Researcher: A protein surface made of helices and loops mixes greasy side chains with exposed backbone, so a binder has to cover the former without stranding the polar groups of the latter. Here the target is an addiction module antidote protein from Sphingomonadales, possibly just one domain of it, and the binder is a nanobody.

The target sequence: MRIECLARRAELQELPDQAVRAVRALRRWVAARGTGRCTMDSLRAQLGCLRAAVHLQLLLEEVGAAWPEPFSVSPPCCPRLSHDETTLAGMLSLAAAADRPGFDRLLSDLLAEDVRERLYHSARVLSGVLPA

The starting nanobody: QVQLQESGGGLVQAGGSLRLSCTTSGFTSDNGALSWFRQAPGEEREFVGAINLRNDKTDYADSVKGRFTISRDNAKNTFYLQMNSLKTEDTAVYYCAKAELNFLLGYPGQYDYWGQGTQVTVSS

How do the two meet?

Modeller: Every structure and every effect on binding here is computed, not measured. Numbering runs sequentially along each chain, with no antibody scheme. The binder's CDR3 lies against the target's helical residues around W29 and G64 and the loop from W67 to V73. CDR2 meets that loop too, and CDR1 touches target A65. Each round makes replacements in the running best, initially the starting nanobody.

Researcher: Would L101D be expected to raise or lower binding?

Modeller: Lower it, most likely. In CDR3, L101 rests against target W29, R33, E61, G64 and A65, whereas the aspartate variant cannot be placed reliably. Trading a hydrophobic contact for a negative charge near target E61 is a plausible cost.

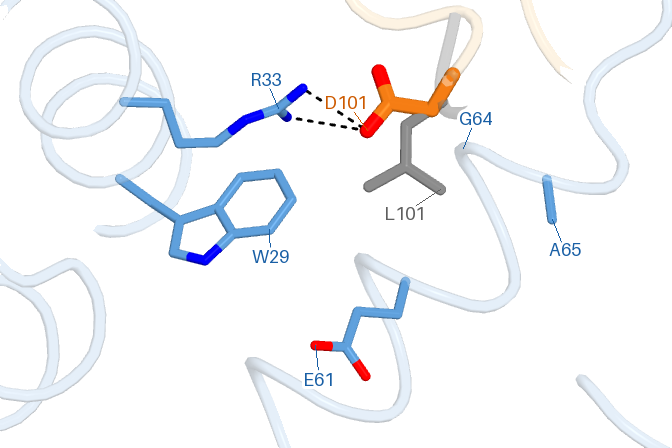
L101D beside target W29, R33, E61, G64 and A65, with the old side chain gray, the new one orange and target residues blue. The close-ups each come from a single predicted structure, whose polar contacts are dashed; the text counts only contacts that most of the models share.

Researcher: True or false: F103Y would outperform the running best.

Modeller: True, it is predicted to bind better, and it is carried forward. This CDR3 ring sits among target L26, W29, V30, L60, G64 and F71. Tyrosine occupies the same pocket and adds hydrogen bonds to the backbone of target L60 and G64, so its hydroxyl seems to satisfy polar groups within a greasy site.

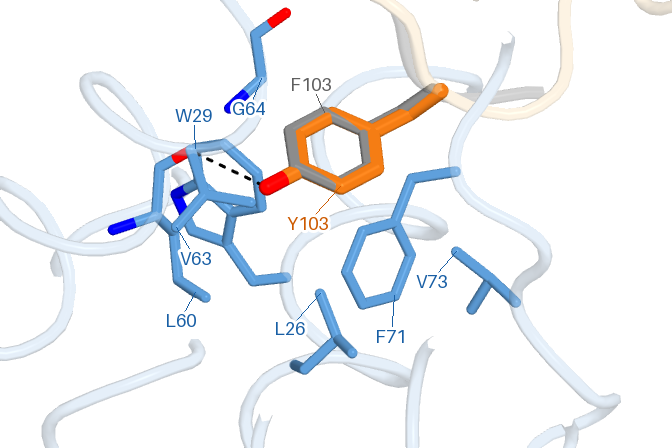
F103Y among target L26, W29, L60, G64 and F71.

Researcher: How does L101I affect recognition of the target?

Modeller: Predicted recognition suffers badly. Leucine's contacts around target W29 and E61 give way to an uncertain binding arrangement. Isoleucine is similarly hydrophobic but branches closer to the backbone, which suggests that this position depends on shape as well as greasiness.

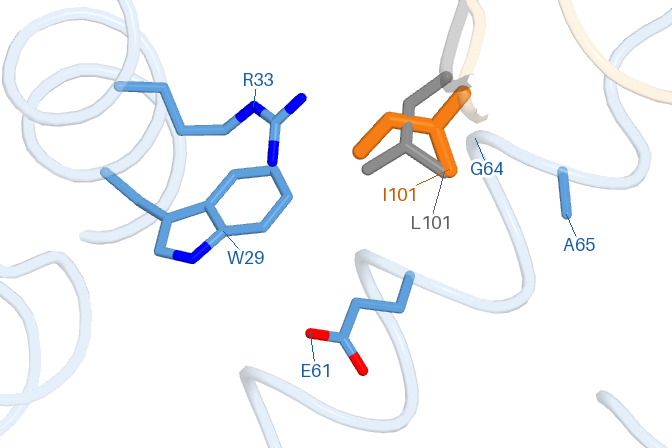
L101I beside target W29, R33, E61, G64 and A65.

Researcher: Explain what D56G/Y107D does to binding.

Modeller: It greatly enhances predicted binding, and both replacements stay. Position 56 in CDR2 has no lasting target contact before or after. In CDR3, Y107 has none either, and D107 only grazes target G34. These contacts do not explain the gain, and neither replacement can be credited alone.

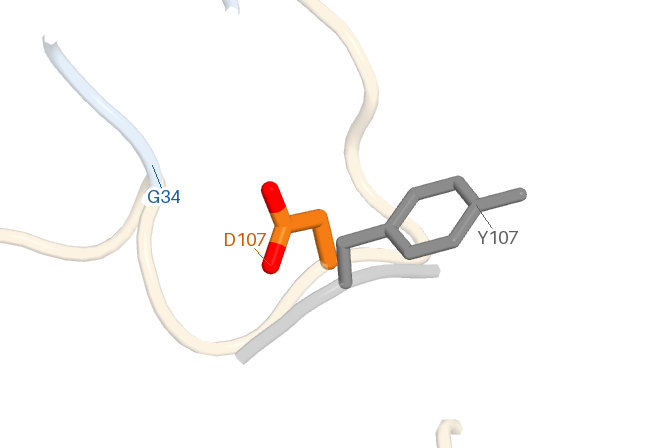
Y107D near target G34.

Researcher: Estimate whether Q110L improves, impairs or maintains binding.

Modeller: It is predicted to impair it severely. Q110 in CDR3 hydrogen-bonds to target R33 and the backbone of V30. Leucine touches target V30, R33 and G34 but makes none of those bonds. Binder N102 also trades a bond to the backbone of target G64 for one to that of E69. Nonpolar contact appears a poor substitute for the glutamine's amide.

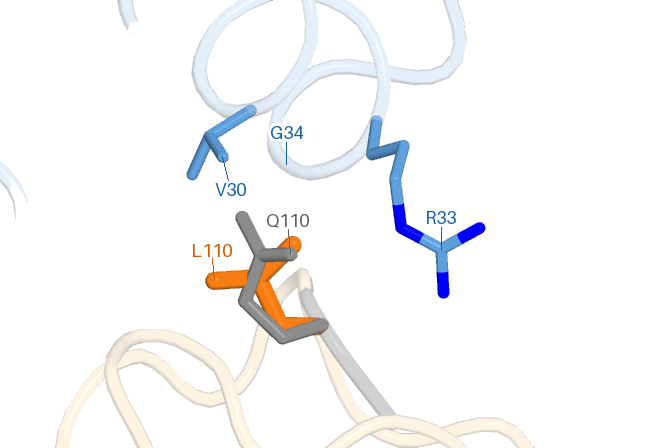
Q110L beside target V30, R33 and G34.

Researcher: Relative to the running best, should Y103W raise or lower binding?

Modeller: Lower it sharply, by prediction. Tryptophan reaches additional target residues, V63 and V73, and keeps the hydrogen bond to L60, but loses the one to G64. Binder L101 also loses contact with target W29, and binder R54 with target A66. The larger ring may fit only by disturbing its neighbours.

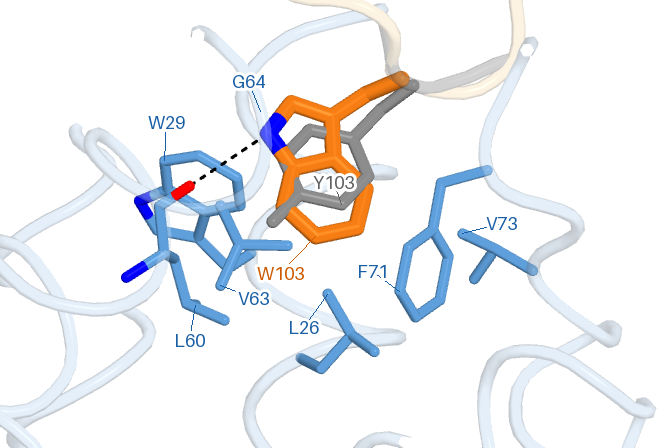
Y103W among target W29, L60, V63, G64, F71 and V73.

Researcher: True or false: D59N would bind better than the running best.

Modeller: True in the predictions, so N59 is kept. In CDR2, D59 only brushes target P70, while asparagine settles against it. Binder Y103 gains contact with target V73, although binder K57 loses its salt bridge to target E69. A neutral amide is probably easier to hold against proline than a charged carboxylate.

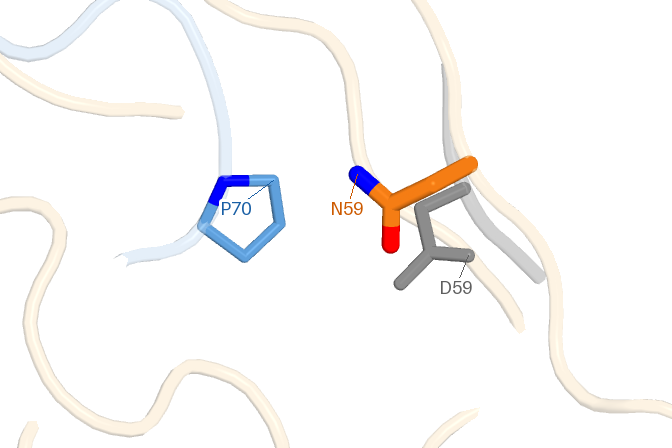
D59N beside target P70.

Researcher: What is the effect of Y103N on recognition?

Modeller: Modelled recognition suffers greatly. Tyrosine fills the pocket and bonds to the backbone of target L60 and G64; with asparagine, no dependable complex emerges. Its amide can form hydrogen bonds, but it is presumably too short to reach those partners or replace the ring's surface.

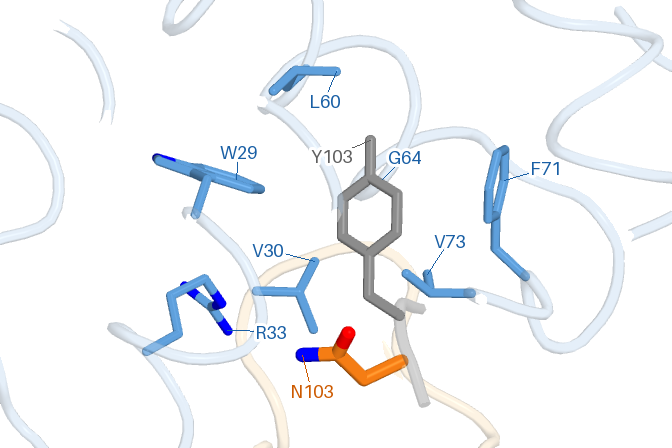
Y103N laid onto the earlier design's pose, with target W29, V30, L60, G64 and F71.

Researcher: Explain how Y103F/Q110L changes binding.

Modeller: It strongly impairs predicted binding. F103 stays in the pocket without the bonds to target L60 and G64, and L110 lies against target V30, R33 and G34 without glutamine's bonds. Binder G32 also loses its backbone bond to target A65. The earlier single replacements favour both tyrosine and glutamine, so both changes probably contribute.

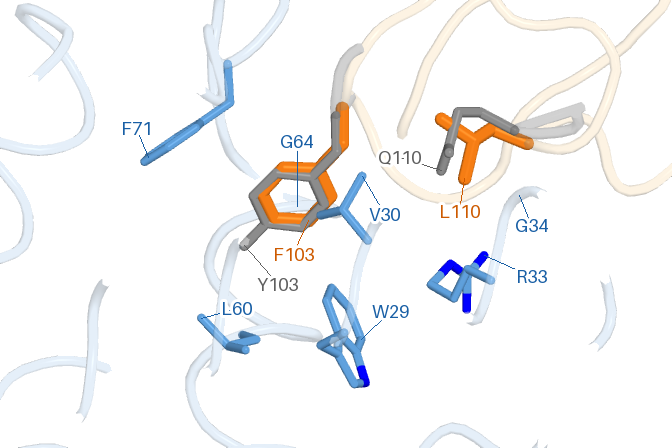
Y103F/Q110L with target W29, V30, R33, G34, L60, G64 and F71.

Researcher: Is N31L/D107Y likely to improve, impair or maintain binding?

Modeller: A large impairment is predicted. Position 31 in CDR1 touches target A65 either way, while restoring Y107 removes the light contact with target G34. Binder L104 loses its backbone bond to target F71, and binder R54 its contact with target A66. Together with D56G/Y107D, this hints that D107 is useful, but neither round isolates it.

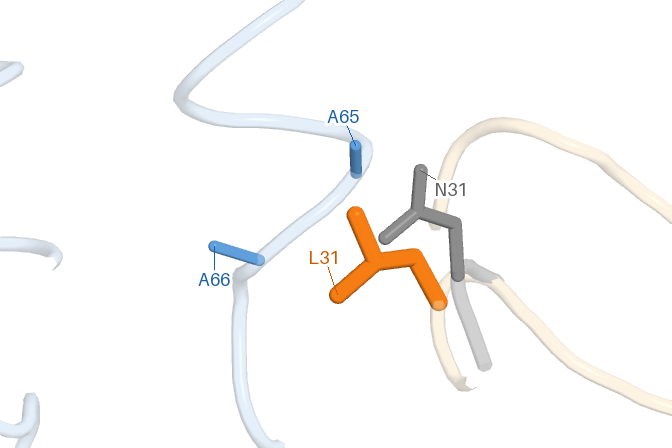
N31L beside target A65 and A66.

Researcher: Would N31W be expected to raise or lower binding?

Modeller: Lower it, most likely. Tryptophan touches target A65 just as asparagine does. Binder K57 regains its salt bridge, but binder R54 and Y103 lose their respective contacts with target A66 and V73. The added bulk may shift the binder without finding a new partner.

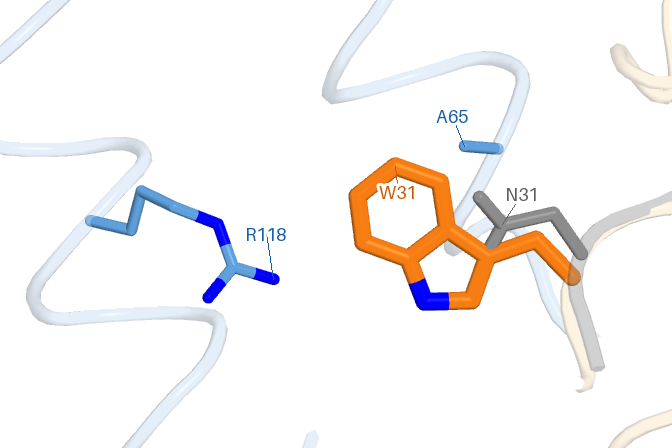
W31 from the N31W replacement, with target A65 and R118.

Researcher: True or false: L104F would outperform the running best.

Modeller: False, it is predicted to underperform. L104 in CDR3 contacts target V30 and V73, and its backbone bonds to that of target F71. Phenylalanine keeps that bond and the V30 contact but loses V73. A flat, larger ring apparently suits these valines less well.

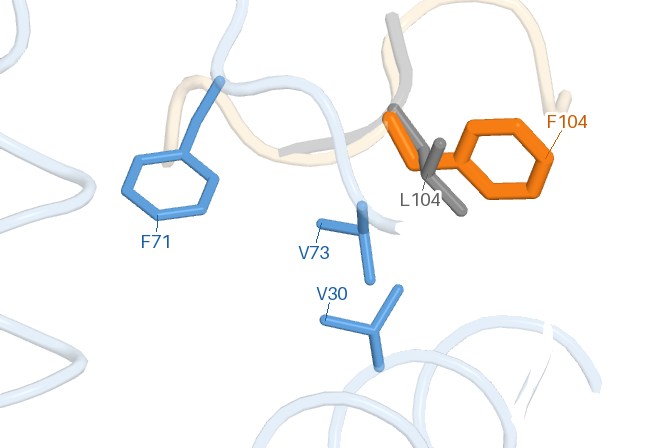
L104F beside target V30, F71 and V73.

Researcher: How does recognition respond to L105V?

Modeller: It suffers in the predictions. Both side chains meet target P70 from CDR3, but with valine, binder G32 loses its backbone bond to target A65 and binder Y103 loses target V73. The shorter side chain may alter how the loop sits, and the returning salt bridge from binder K57 does not make up for it.

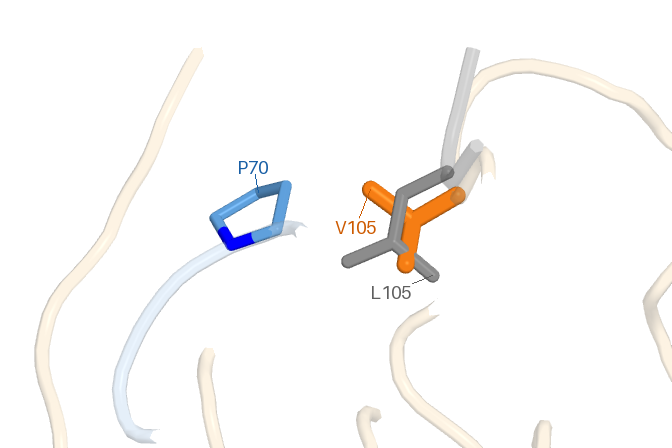
L105V beside target P70.

Researcher: Explain what R54F does to binding.

Modeller: It impairs computed binding greatly. R54 in CDR2 leans on target A66, whereas phenylalanine finds no stable partner. Arginine's flexible chain may reach where a rigid ring cannot, though that lost contact hardly explains so large a drop.

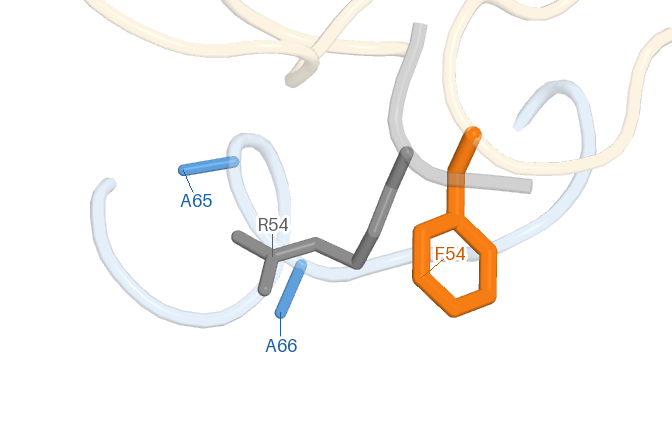
R54F near target A65 and A66.

Researcher: Estimate whether G32D/L104K improves, impairs or maintains binding.

Modeller: It is expected to impair it severely. In CDR1, D32 lacks glycine's backbone bond to target A65. K104 still touches target V30 but loses V73 and the backbone bond to F71. Binder N31 also lets go of target A65, and binder N52 loses contacts with target W67 and P68. Crowding at 32 or charge at 104 could be responsible; the round cannot separate them.

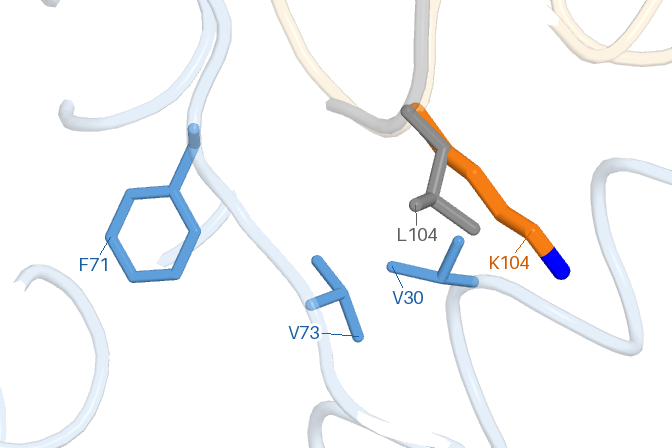
L104K beside target V30, F71 and V73.

Researcher: Should Y103D raise or lower binding?

Modeller: Lower it by a wide margin, the predictions say. The variant has no trustworthy placement to compare with tyrosine's ring contacts and hydrogen bonds. Aspartate would leave the pocket underfilled and bring a charge among hydrophobic side chains, both probably costly.

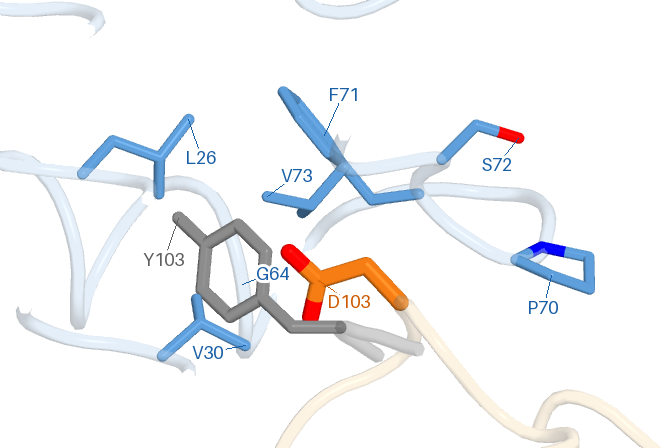
Y103D laid onto the earlier design's pose, with target L26, V30, G64, F71 and V73.

Researcher: True or false: N55Y would outperform the running best.

Modeller: False, the two are predicted to roughly tie, so N55 stays. This CDR2 asparagine hydrogen-bonds to the backbone of target P68, while tyrosine rests against that proline. Binder K57 regains its salt bridge, but binder R54 comes near the like-charged target R118. The gains and losses may cancel.

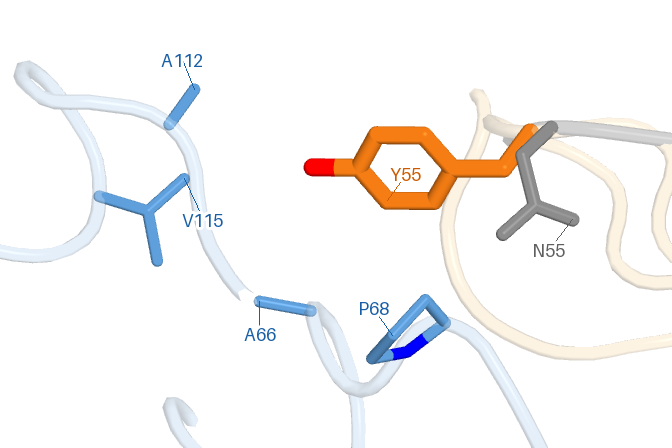
N55Y with target A66, P68, A112 and V115.

Researcher: How does L104N affect recognition of the target?

Modeller: Predicted recognition improves, and the replacement is kept. Asparagine preserves leucine's contacts with target V30 and V73 and the backbone bond to F71, then adds a hydrogen bond to the backbone of V73. Being close to leucine in shape, it seems to fit the same space while supplying a polar partner for the target's loop.

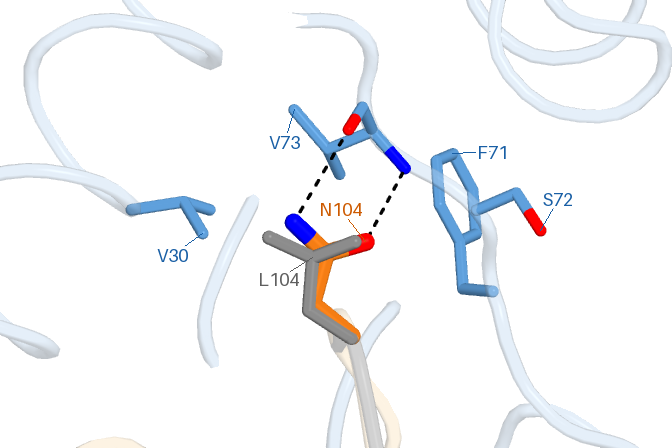
L104N beside target V30, F71, S72 and V73.

Researcher: Which design is best overall?

Modeller: The one carrying D56G/D59N/F103Y/L104N/Y107D. It is predicted to bind far better than the starting nanobody, and its interface is modelled with confidence.

Its sequence: QVQLQESGGGLVQAGGSLRLSCTTSGFTSDNGALSWFRQAPGEEREFVGAINLRNGKTNYADSVKGRFTISRDNAKNTFYLQMNSLKTEDTAVYYCAKAELNYNLGDPGQYDYWGQGTQVTVSS

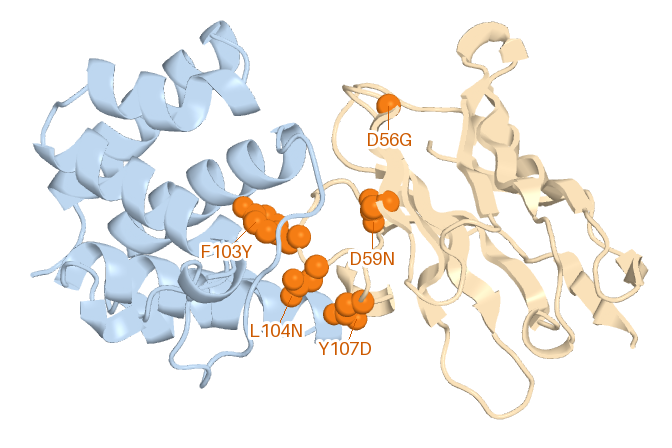
The whole final complex, with the target pale blue, the binder pale orange and the side chains that differ from the start as orange spheres.

Researcher: What does this target want from a binder?

Modeller: The predictions favour side chains that fit its hydrophobic surface while bonding to its backbone. CDR3 carries the core. Tyrosine at 103 fills the pocket and reaches the backbone of target L60 and G64, asparagine at 104 bonds to target V73, and glutamine at 110 holds target V30 and R33. Leucine is preferred at binder 101 and 105 among the residues tried. Binder N102 bonds to the target's backbone as well, though no replacement tests it.

Around that core, the predictions favour a neutral amide at binder 59 and keeping N31, R54 and probably G32. Binder G56 and D107 are supported as a pair, and position 55 accepts asparagine or tyrosine. They argue against small polar residues or an oversized ring at 103, aspartate at 101, branching near the backbone at 101 or 105, the aromatic replacements tried at 31, 54 and 104, and exchanging the amide at 110 for leucine. The salt bridge from binder K57 to target E69 appears dispensable, so it is a poor reason to give up close fit or hydrogen bonds to the target's backbone.